Substitutions in a nanobody against a dinitrogenase iron-molybdenum cofactor biosynthesis protein

Our target, from Eubacteriales, may be one domain of the full protein: MKIAIPSEGKELGSPVCRFFGRTSFFIIADTDTLEFQVLDNDASAAQGGAGVKAAQTVADSGVQAVVTFHCGENAAEVLEGADIKLYKAVAGTIAELIEKYKNGVLQELTEIHPGYHDHG

Our starting binder is a nanobody of 116 residues: EVQLQASGGGLVQAGGSLRLSCAASRSIPSNWIRGWYRQAPGKQRELVASITSSGFTRYPDSVKGRFAISRDNAENTVYLQMNSLKPEDTAVYYCNTKRLRRDDFWGQGTQVTVSS

Co-folded model of the target and the binder:
Amino acid sequence: MKIAIPSEGKELGSPVCRFFGRTSFFIIADTDTLEFQVLDNDASAAQGGAGVKAAQTVADSGVQAVVTFHCGENAAEVLEGADIKLYKAVAGTIAELIEKYKNGVLQELTEIHPGYHDHG
Amino acid sequence: EVQLQASGGGLVQAGGSLRLSCAASRSIPSNWIRGWYRQAPGKQRELVASITSSGFTRYPDSVKGRFAISRDNAENTVYLQMNSLKPEDTAVYYCNTKRLRRDDFWGQGTQVTVSS
């Protein structure tokens, strides 16, 4: 199974990034083999729509899930429209989040509200 | 409750076009996602098009450039324009709408058959 995690760096030891749309990198990891790719996120510098552009790029990578702290409503609609599940990240490294995902201990990301009920 | 009805399927020769429609029993809120899926015999249902509440579209590579999803301004009807049809596009086509992080609603399917 492949998952995407916004990352501050290019390695599994990198910290999870707190931004979805403006993260510099996504780590695309196979949770069974731990093989991974690094996607540079061109959307990080976008003047607007960074979340949607990032979501389109992540969906094109063929992942079944995203692990992130936060996801804007338009980005979440893109991901959910592509049948990609969203999970709530916790602080840690990419490697730690991959293990938590594999062990089924991550909560679903359920609070996706534009500004009105944002729980960051 | 939203009830969906897909229509416009039929038999078409390879290279041809069809336009599918998905009518809703009542107005679908503008913040819901719309999609088209297909299922061939013996295969799992697969996404062929989605459109978000803001109009962002997605297509899998197998149909990209050939299929186009759209909706009317009243948002009661969603369309799937299918061009350059191939025999491997033969399937039952379903429309769906999703309330973000909540319920999915599905229509009855319409058969599309593409002859070689």

The site is mostly helical and rich in acids. Target residues Val52, Gln56, Ala59 and Asp60 form one part, the stretch from Glu73 to Ala82 another, and a loop carrying Leu109 and Ile112 lies alongside. We number each chain sequentially, without an antibody numbering scheme. All structures and binding effects here are computed, not measured, and may be mistaken. Each variant is built on and compared with the baseline, the best design so far.

Variant 1. We begin with N31Q/F56D. In the binder, Asn31 of CDR1 grazes the target's Glu77, and Phe56 of CDR2 rests on the target's Val52. The result is a large predicted loss. The model cannot place this binder reliably. Trading a ring on a hydrophobic patch for a carboxylate near an acidic surface is the likelier cause, though the substitutions are not separated.

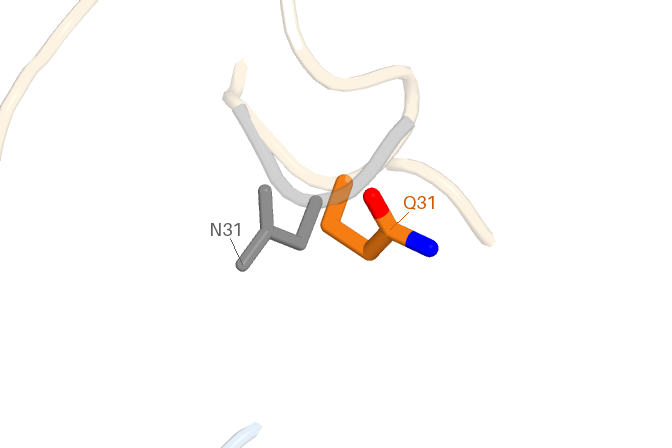
N31Q overlaid on the baseline pose, with no target residue near enough to draw; close-ups show old side chains in gray, new ones in orange and target residues in blue. Only one of the repeated predictions is pictured each time, with dashes for its possible hydrogen bonds; the text counts only contacts that most of the models share.

Variant 2. F56Y/R101S changes the same phenylalanine and CDR3's Arg101, which reaches the target's Glu80, Glu108, Leu109 and Ile112. The predicted effect is neutral, and we keep the baseline. Tyr56 still covers Val52, while Ser101 hydrogen-bonds to Glu80 and gives up the other partners. The arginine's long reach appears dispensable in this pairing.

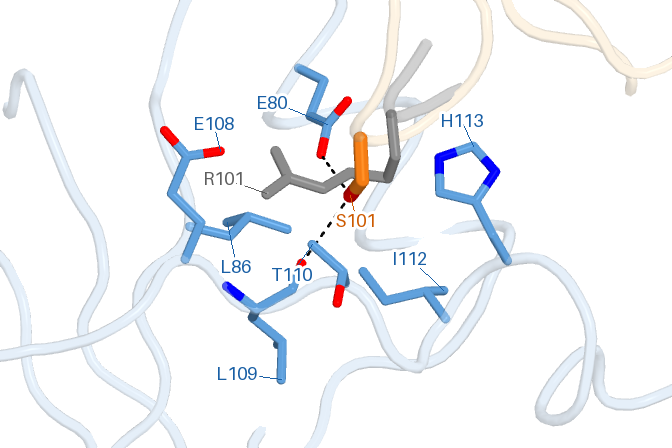
R101S with target residues including Glu80, Glu108, Leu109 and Ile112.

Variant 3. S50D/S54M replaces two CDR2 serines: Ser50 lies against the target's Gly81, and Ser54 hydrogen-bonds to its Asn74. This variant is much less likely to bind, by the model. No dependable pose emerges. A partly buried acid at 50 or extra bulk at 54 could be responsible.

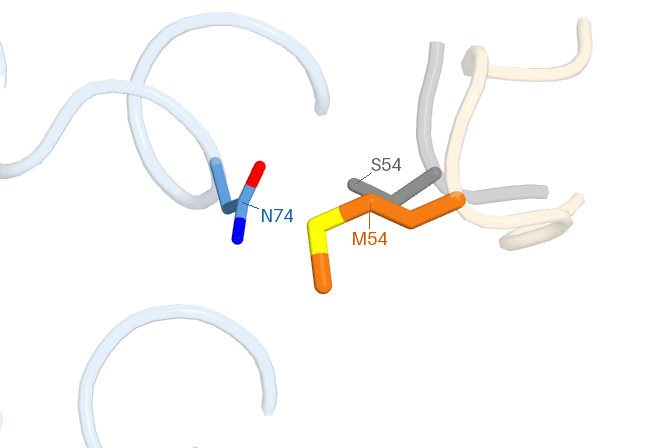
S54M overlaid on the baseline pose, beside target Asn74.

Variant 4. I33K puts a positive charge in CDR1, where Ile33 leans on the target's Glu77 and Glu80. It underperforms badly in silico. The binder's placement becomes uncertain. Despite the neighboring acids, this position probably needs a firm packing surface, which a flexible, charged lysine supplies poorly.

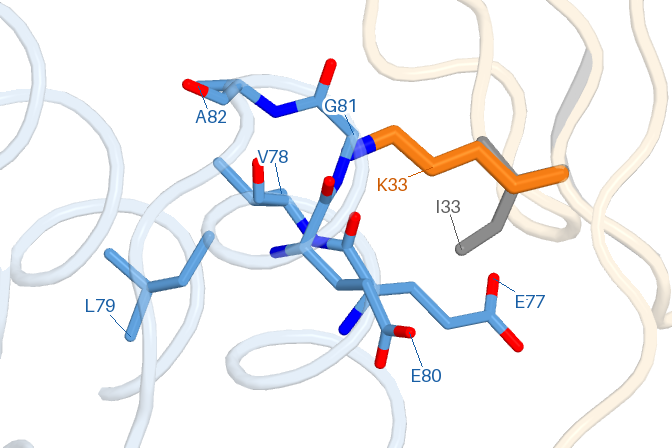
I33K overlaid on the baseline pose, with target residues Glu77 through Ala82.

Variant 5. Next is S53N/R58N, both in CDR2. Ser53 hydrogen-bonds to the target's Glu77 through backbone and side chain; Arg58 engages its Gln56 and Ala59 and forms a salt bridge with Asp60. We get a large predicted loss. There is no trustworthy complex to inspect, but asparagine may be too short at 58, or may spoil the close fit at 53.

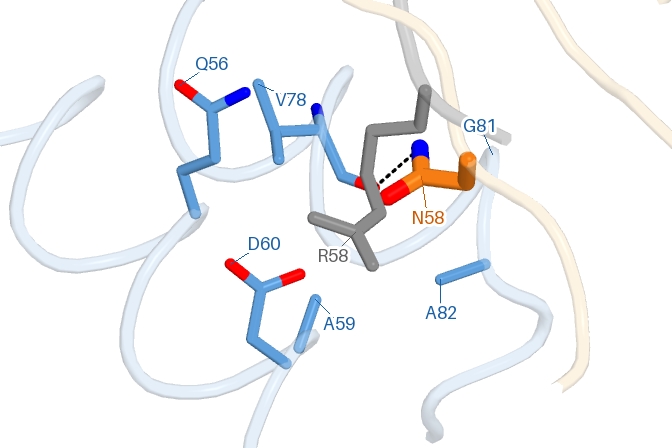
R58N with target residues including Gln56, Ala59 and Asp60.

Variant 6. S54I/R99I removes Ser54's hydrogen bond to the target's Asn74, along with a CDR3 arginine that only brushes the target's Glu80. The predicted effect is negative. Ile54 now presses on Asn74, and Ile99 stays peripheral. A branched side chain may crowd position 54, although losing a positive charge near this acidic face could also matter.

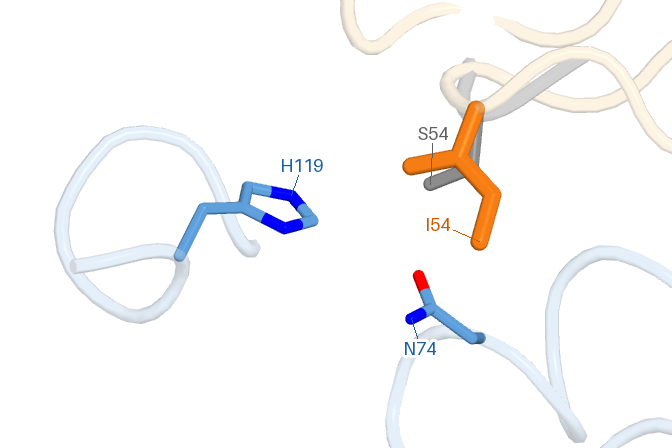
S54I with target Asn74 and His119.

Variant 7. I33Y/S54A revisits Ile33, on the target's Glu77 and Glu80, and Ser54, bonded to its Asn74. This brings a predicted gain and becomes the baseline. Tyr33 lies across Glu77 and Gly81 and hydrogen-bonds to the Gly81 backbone, while Ala54 scarcely meets Asn74. In the binder's framework, Tyr37 switches from the target's Asp83 to Gly81, and Arg45 pairs with Asp83. Glycine leaves a flat patch that plausibly suits a ring, but the two substitutions share the credit.

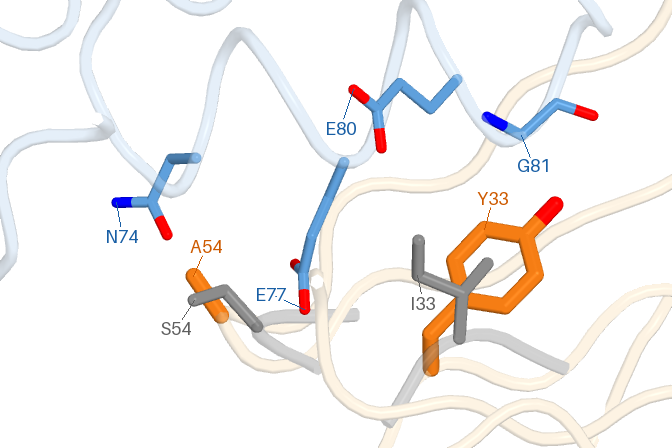
I33Y/S54A with target Asn74, Glu77, Glu80 and Gly81.

Variant 8. R58Y replaces the arginine that now hydrogen-bonds to the backbones of target Gln56 and Ala59 and pairs with Asp60. The variant outperforms the baseline in silico, and we carry it forward. Tyr58 packs against Gln56, Ala59, Asp60 and Val78 and hydrogen-bonds to Asp60. The binder's Thr52 and Ala54 also gain hydrogen bonds to the target's Asn74. Broad packing with a polar tip seems worth more here than a salt bridge.

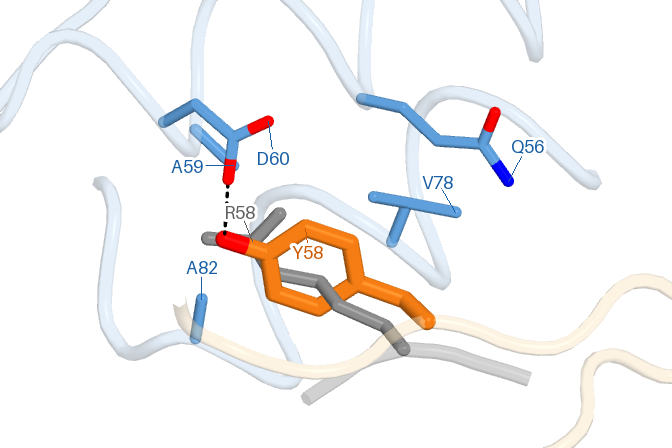
R58Y with target residues including Gln56, Ala59, Asp60 and Val78.

Variant 9. Y33K/L100R adds two positive charges. Tyr33 covers the target's Glu77 and Gly81, and CDR3's Leu100 nestles among its Ala76, Glu77, Glu80 and Ile112. By the model, binding becomes far less likely. Lys33 pairs with Asp83 and Arg100 with Glu80, but the binder moves and its Thr52 leaves the target's Asn74. The new salt bridges apparently cannot repay the lost packing.

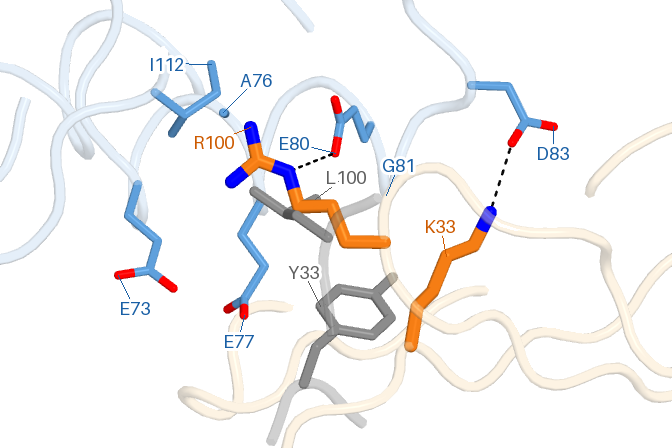
Y33K/L100R with target residues including Glu77, Glu80, Gly81, Asp83 and Ile112.

Variant 10. In S30R/A54G, CDR1's Ser30 has no lasting target contact, and Ala54 hydrogen-bonds through its backbone to the target's Asn74. The predicted effect is positive, so this is our new baseline. Arg30 also finds no regular partner, and Gly54 keeps the same bond, so the contacts do not explain the gain. Glycine may ease the turn, or arginine may attract the acidic target from a distance.

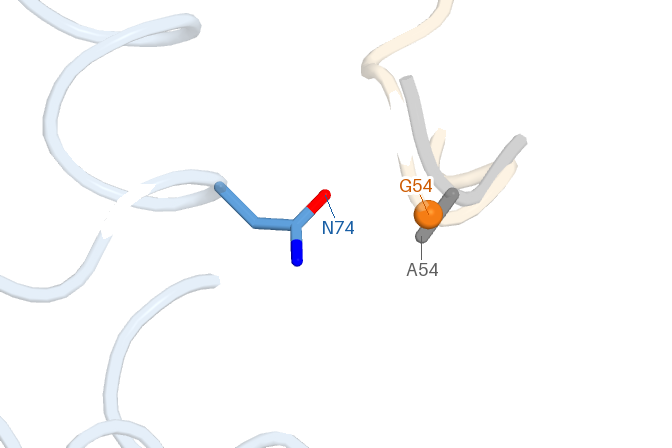
A54G beside target Asn74.

Variant 11. Now take T52V/L100Q. CDR2's Thr52 hydrogen-bonds to the target's Asn74 and touches Glu77; Leu100 sits between the target's helix and Ile112. A large predicted loss follows. Val52 of the binder packs on Asn74, Glu77 and Val78 but has no hydroxyl to bond with, and Gln100 makes no sustained contact. Either the missing hydrogen bond or the vacated leucine site could account for it.

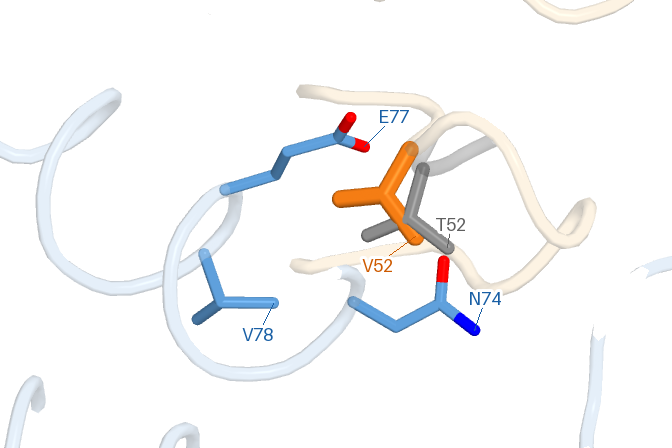
T52V with target Asn74, Glu77 and Val78.

Variant 12. F56I/R101L alters Phe56, now on the target's Val52 and Asn74, and Arg101, which meets its Glu80, Leu109 and Ile112. In silico, it underperforms by a wide margin. The binder shifts: Ile56 moves to Gln56 and Val78 of the target, and Leu101 packs on Glu80, Leu86, Thr110 and Ile112. Since serine was tolerated at 101 alongside an aromatic 56, we suspect the lost ring, without being able to isolate it.

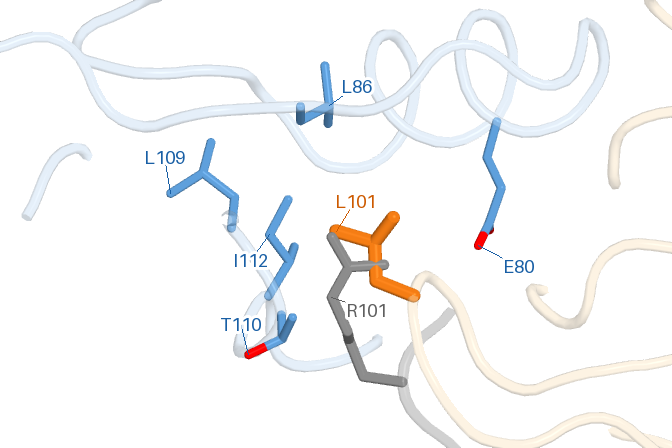
R101L with target Glu80, Leu86, Leu109, Thr110 and Ile112.

Variant 13. G55R/L100G changes a CDR2 glycine at the edge of the target's Asn74 and the leucine against its Ala76, Glu77, Glu80 and Ile112. The predicted effect is strongly negative. The model settles on no convincing arrangement. Glycine removes the packing at 100, and arginine may strain the CDR2 turn.

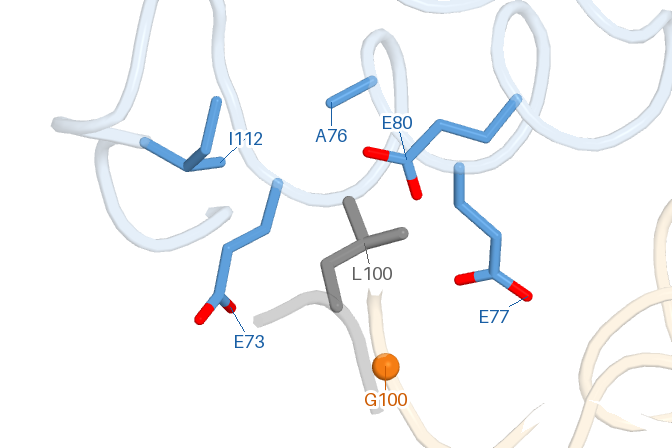
L100G with target Glu73, Ala76, Glu77, Glu80 and Ile112.

Variant 14. G54V/L100Y enlarges both Gly54, whose backbone bonds to the target's Asn74, and Leu100, beside its Ala76 and Ile112. This pair is much less likely to bind, by the model. The pose is unresolved. Valine may crowd the turn, and tyrosine may overfill the leucine's niche.

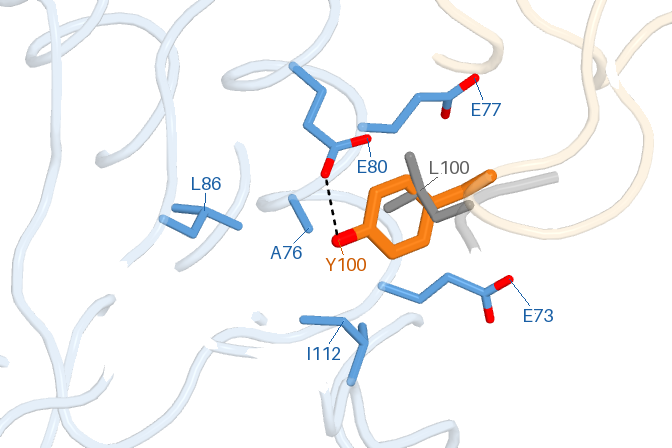
L100Y with target residues including Ala76, Glu77, Glu80 and Ile112.

Variant 15. G54F alone adds a ring where Gly54 offers the target's Asn74 only a backbone hydrogen bond. The predicted loss is large. Phe54 touches the target's Val52, Asn74, Glu77 and Val78, but the binder is displaced and its Thr52 loses Asn74. The ring seems to win its contacts by pushing its neighbors out of position, which argues for keeping 54 small.

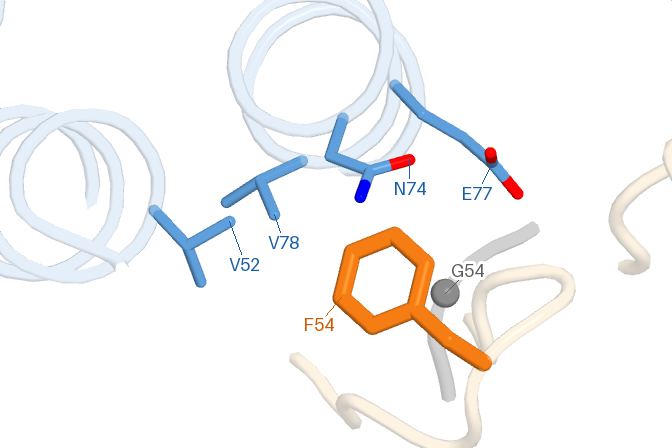
G54F, with the old binder overlaid on the new pose, among target Val52, Asn74, Glu77 and Val78.

Variant 16. Y33V shortens the side chain spanning the target's Glu77 and Gly81. It underperforms heavily in silico. Val33 reaches only Glu77, and the binder slides, with its Tyr37 returning to the target's Asp83 and its Thr52 leaving Asn74. Tyrosine's reach to Gly81 probably helps seat the whole interface.

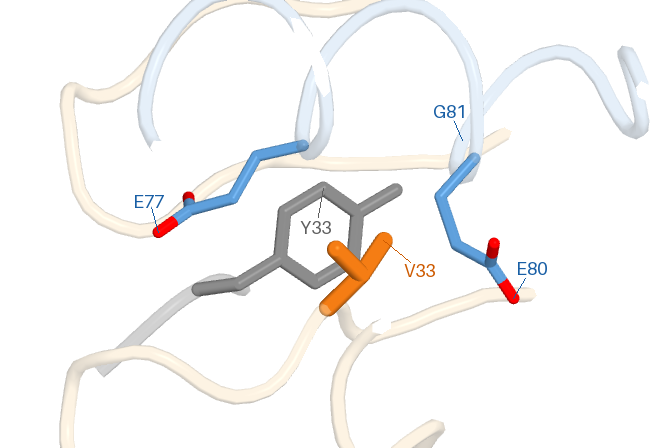
Y33V with target Glu77, Glu80 and Gly81.

Variant 17. T52I replaces the threonine that hydrogen-bonds to the target's Asn74 and packs against Glu77. Here the predicted effect is sharply negative. No credible pose remains. Isoleucine is larger and, like valine, lacks the hydroxyl, which suggests that this spot needs a compact hydrogen-bonding residue.

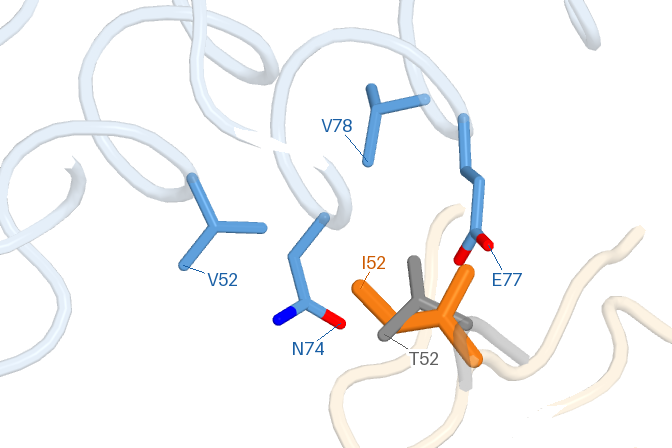
T52I overlaid on the baseline pose, with target Val52, Asn74, Glu77 and Val78.

Variant 18. Y33H puts a smaller ring in place of the tyrosine on the target's Glu77 and Gly81. Binding is far less likely, by the model. His33 keeps only Glu77, and the binder slips much as it does with valine. Aromatic character alone seems insufficient without tyrosine's length.

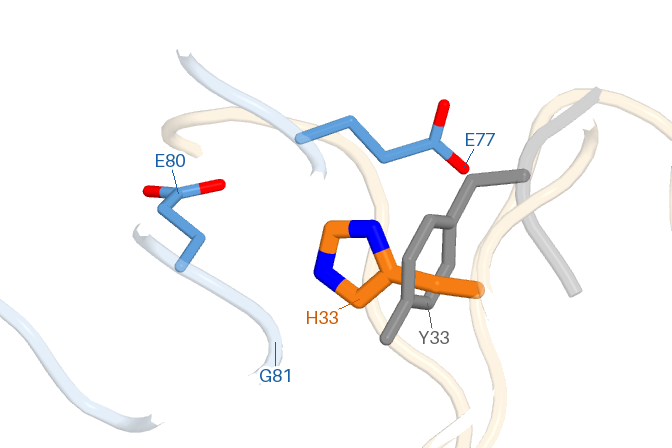
Y33H with target Glu77, Glu80 and Gly81.

Variant 19. Y58H/L100K changes Tyr58, which lies on the target's Gln56, Ala59 and Val78 and bonds to Asp60, and Leu100, against its Ala76, Glu77, Glu80 and Ile112. We see a large predicted loss. The complex cannot be modelled with confidence. Histidine may fall short of Asp60, and lysine may fit the leucine's niche poorly.

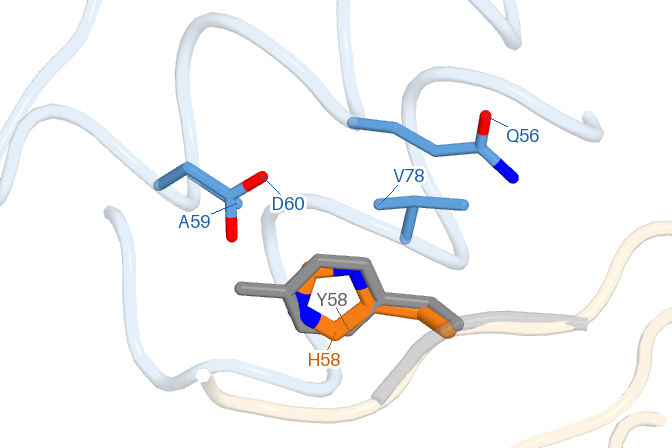
Y58H overlaid on the baseline pose, with target Gln56, Ala59, Asp60 and Val78.

The best design overall is variant 10, which carries S30R/I33Y/S54G/R58Y relative to the start. It far outperforms the starting nanobody in silico, and its interface is modelled with confidence: EVQLQASGGGLVQAGGSLRLSCAASRSIPRNWYRGWYRQAPGKQRELVASITSGGFTYYPDSVKGRFAISRDNAENTVYLQMNSLKPEDTAVYYCNTKRLRRDDFWGQGTQVTVSS

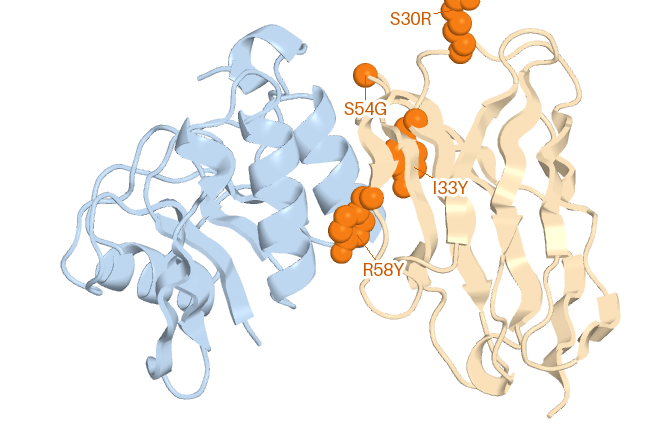
The final complex, with the target pale blue, the binder pale orange and the side chains that differ from the start as orange spheres.

So what does this target want? The predictions favor tyrosine at binder position 33, reaching across the target's Glu77 to Gly81, and tyrosine at 58, covering Gln56, Ala59 and Val78 while bonding to Asp60. In the CDR2 turn, they favor the hydroxyl of Thr52 at the target's Asn74 and a tiny residue at 54. Ser53 holds the target's Glu77, and an aromatic ring at 56 covers its Val52, though neither position is tested alone.

In CDR3, the predictions favor keeping Leu100 against the target's Ala76, Glu77, Glu80 and Ile112. Every replacement fares poorly, but always alongside another substitution. Position 101 looks more forgiving, and the value of Arg30 is unsettled.

The things to avoid, by the model, are bulk at 54, a purely hydrophobic residue at 52, smaller substitutes for Tyr33, and lysine or arginine placed in packing positions simply because the target is acidic. On this surface, the predictions favor a close fit over extra salt bridges.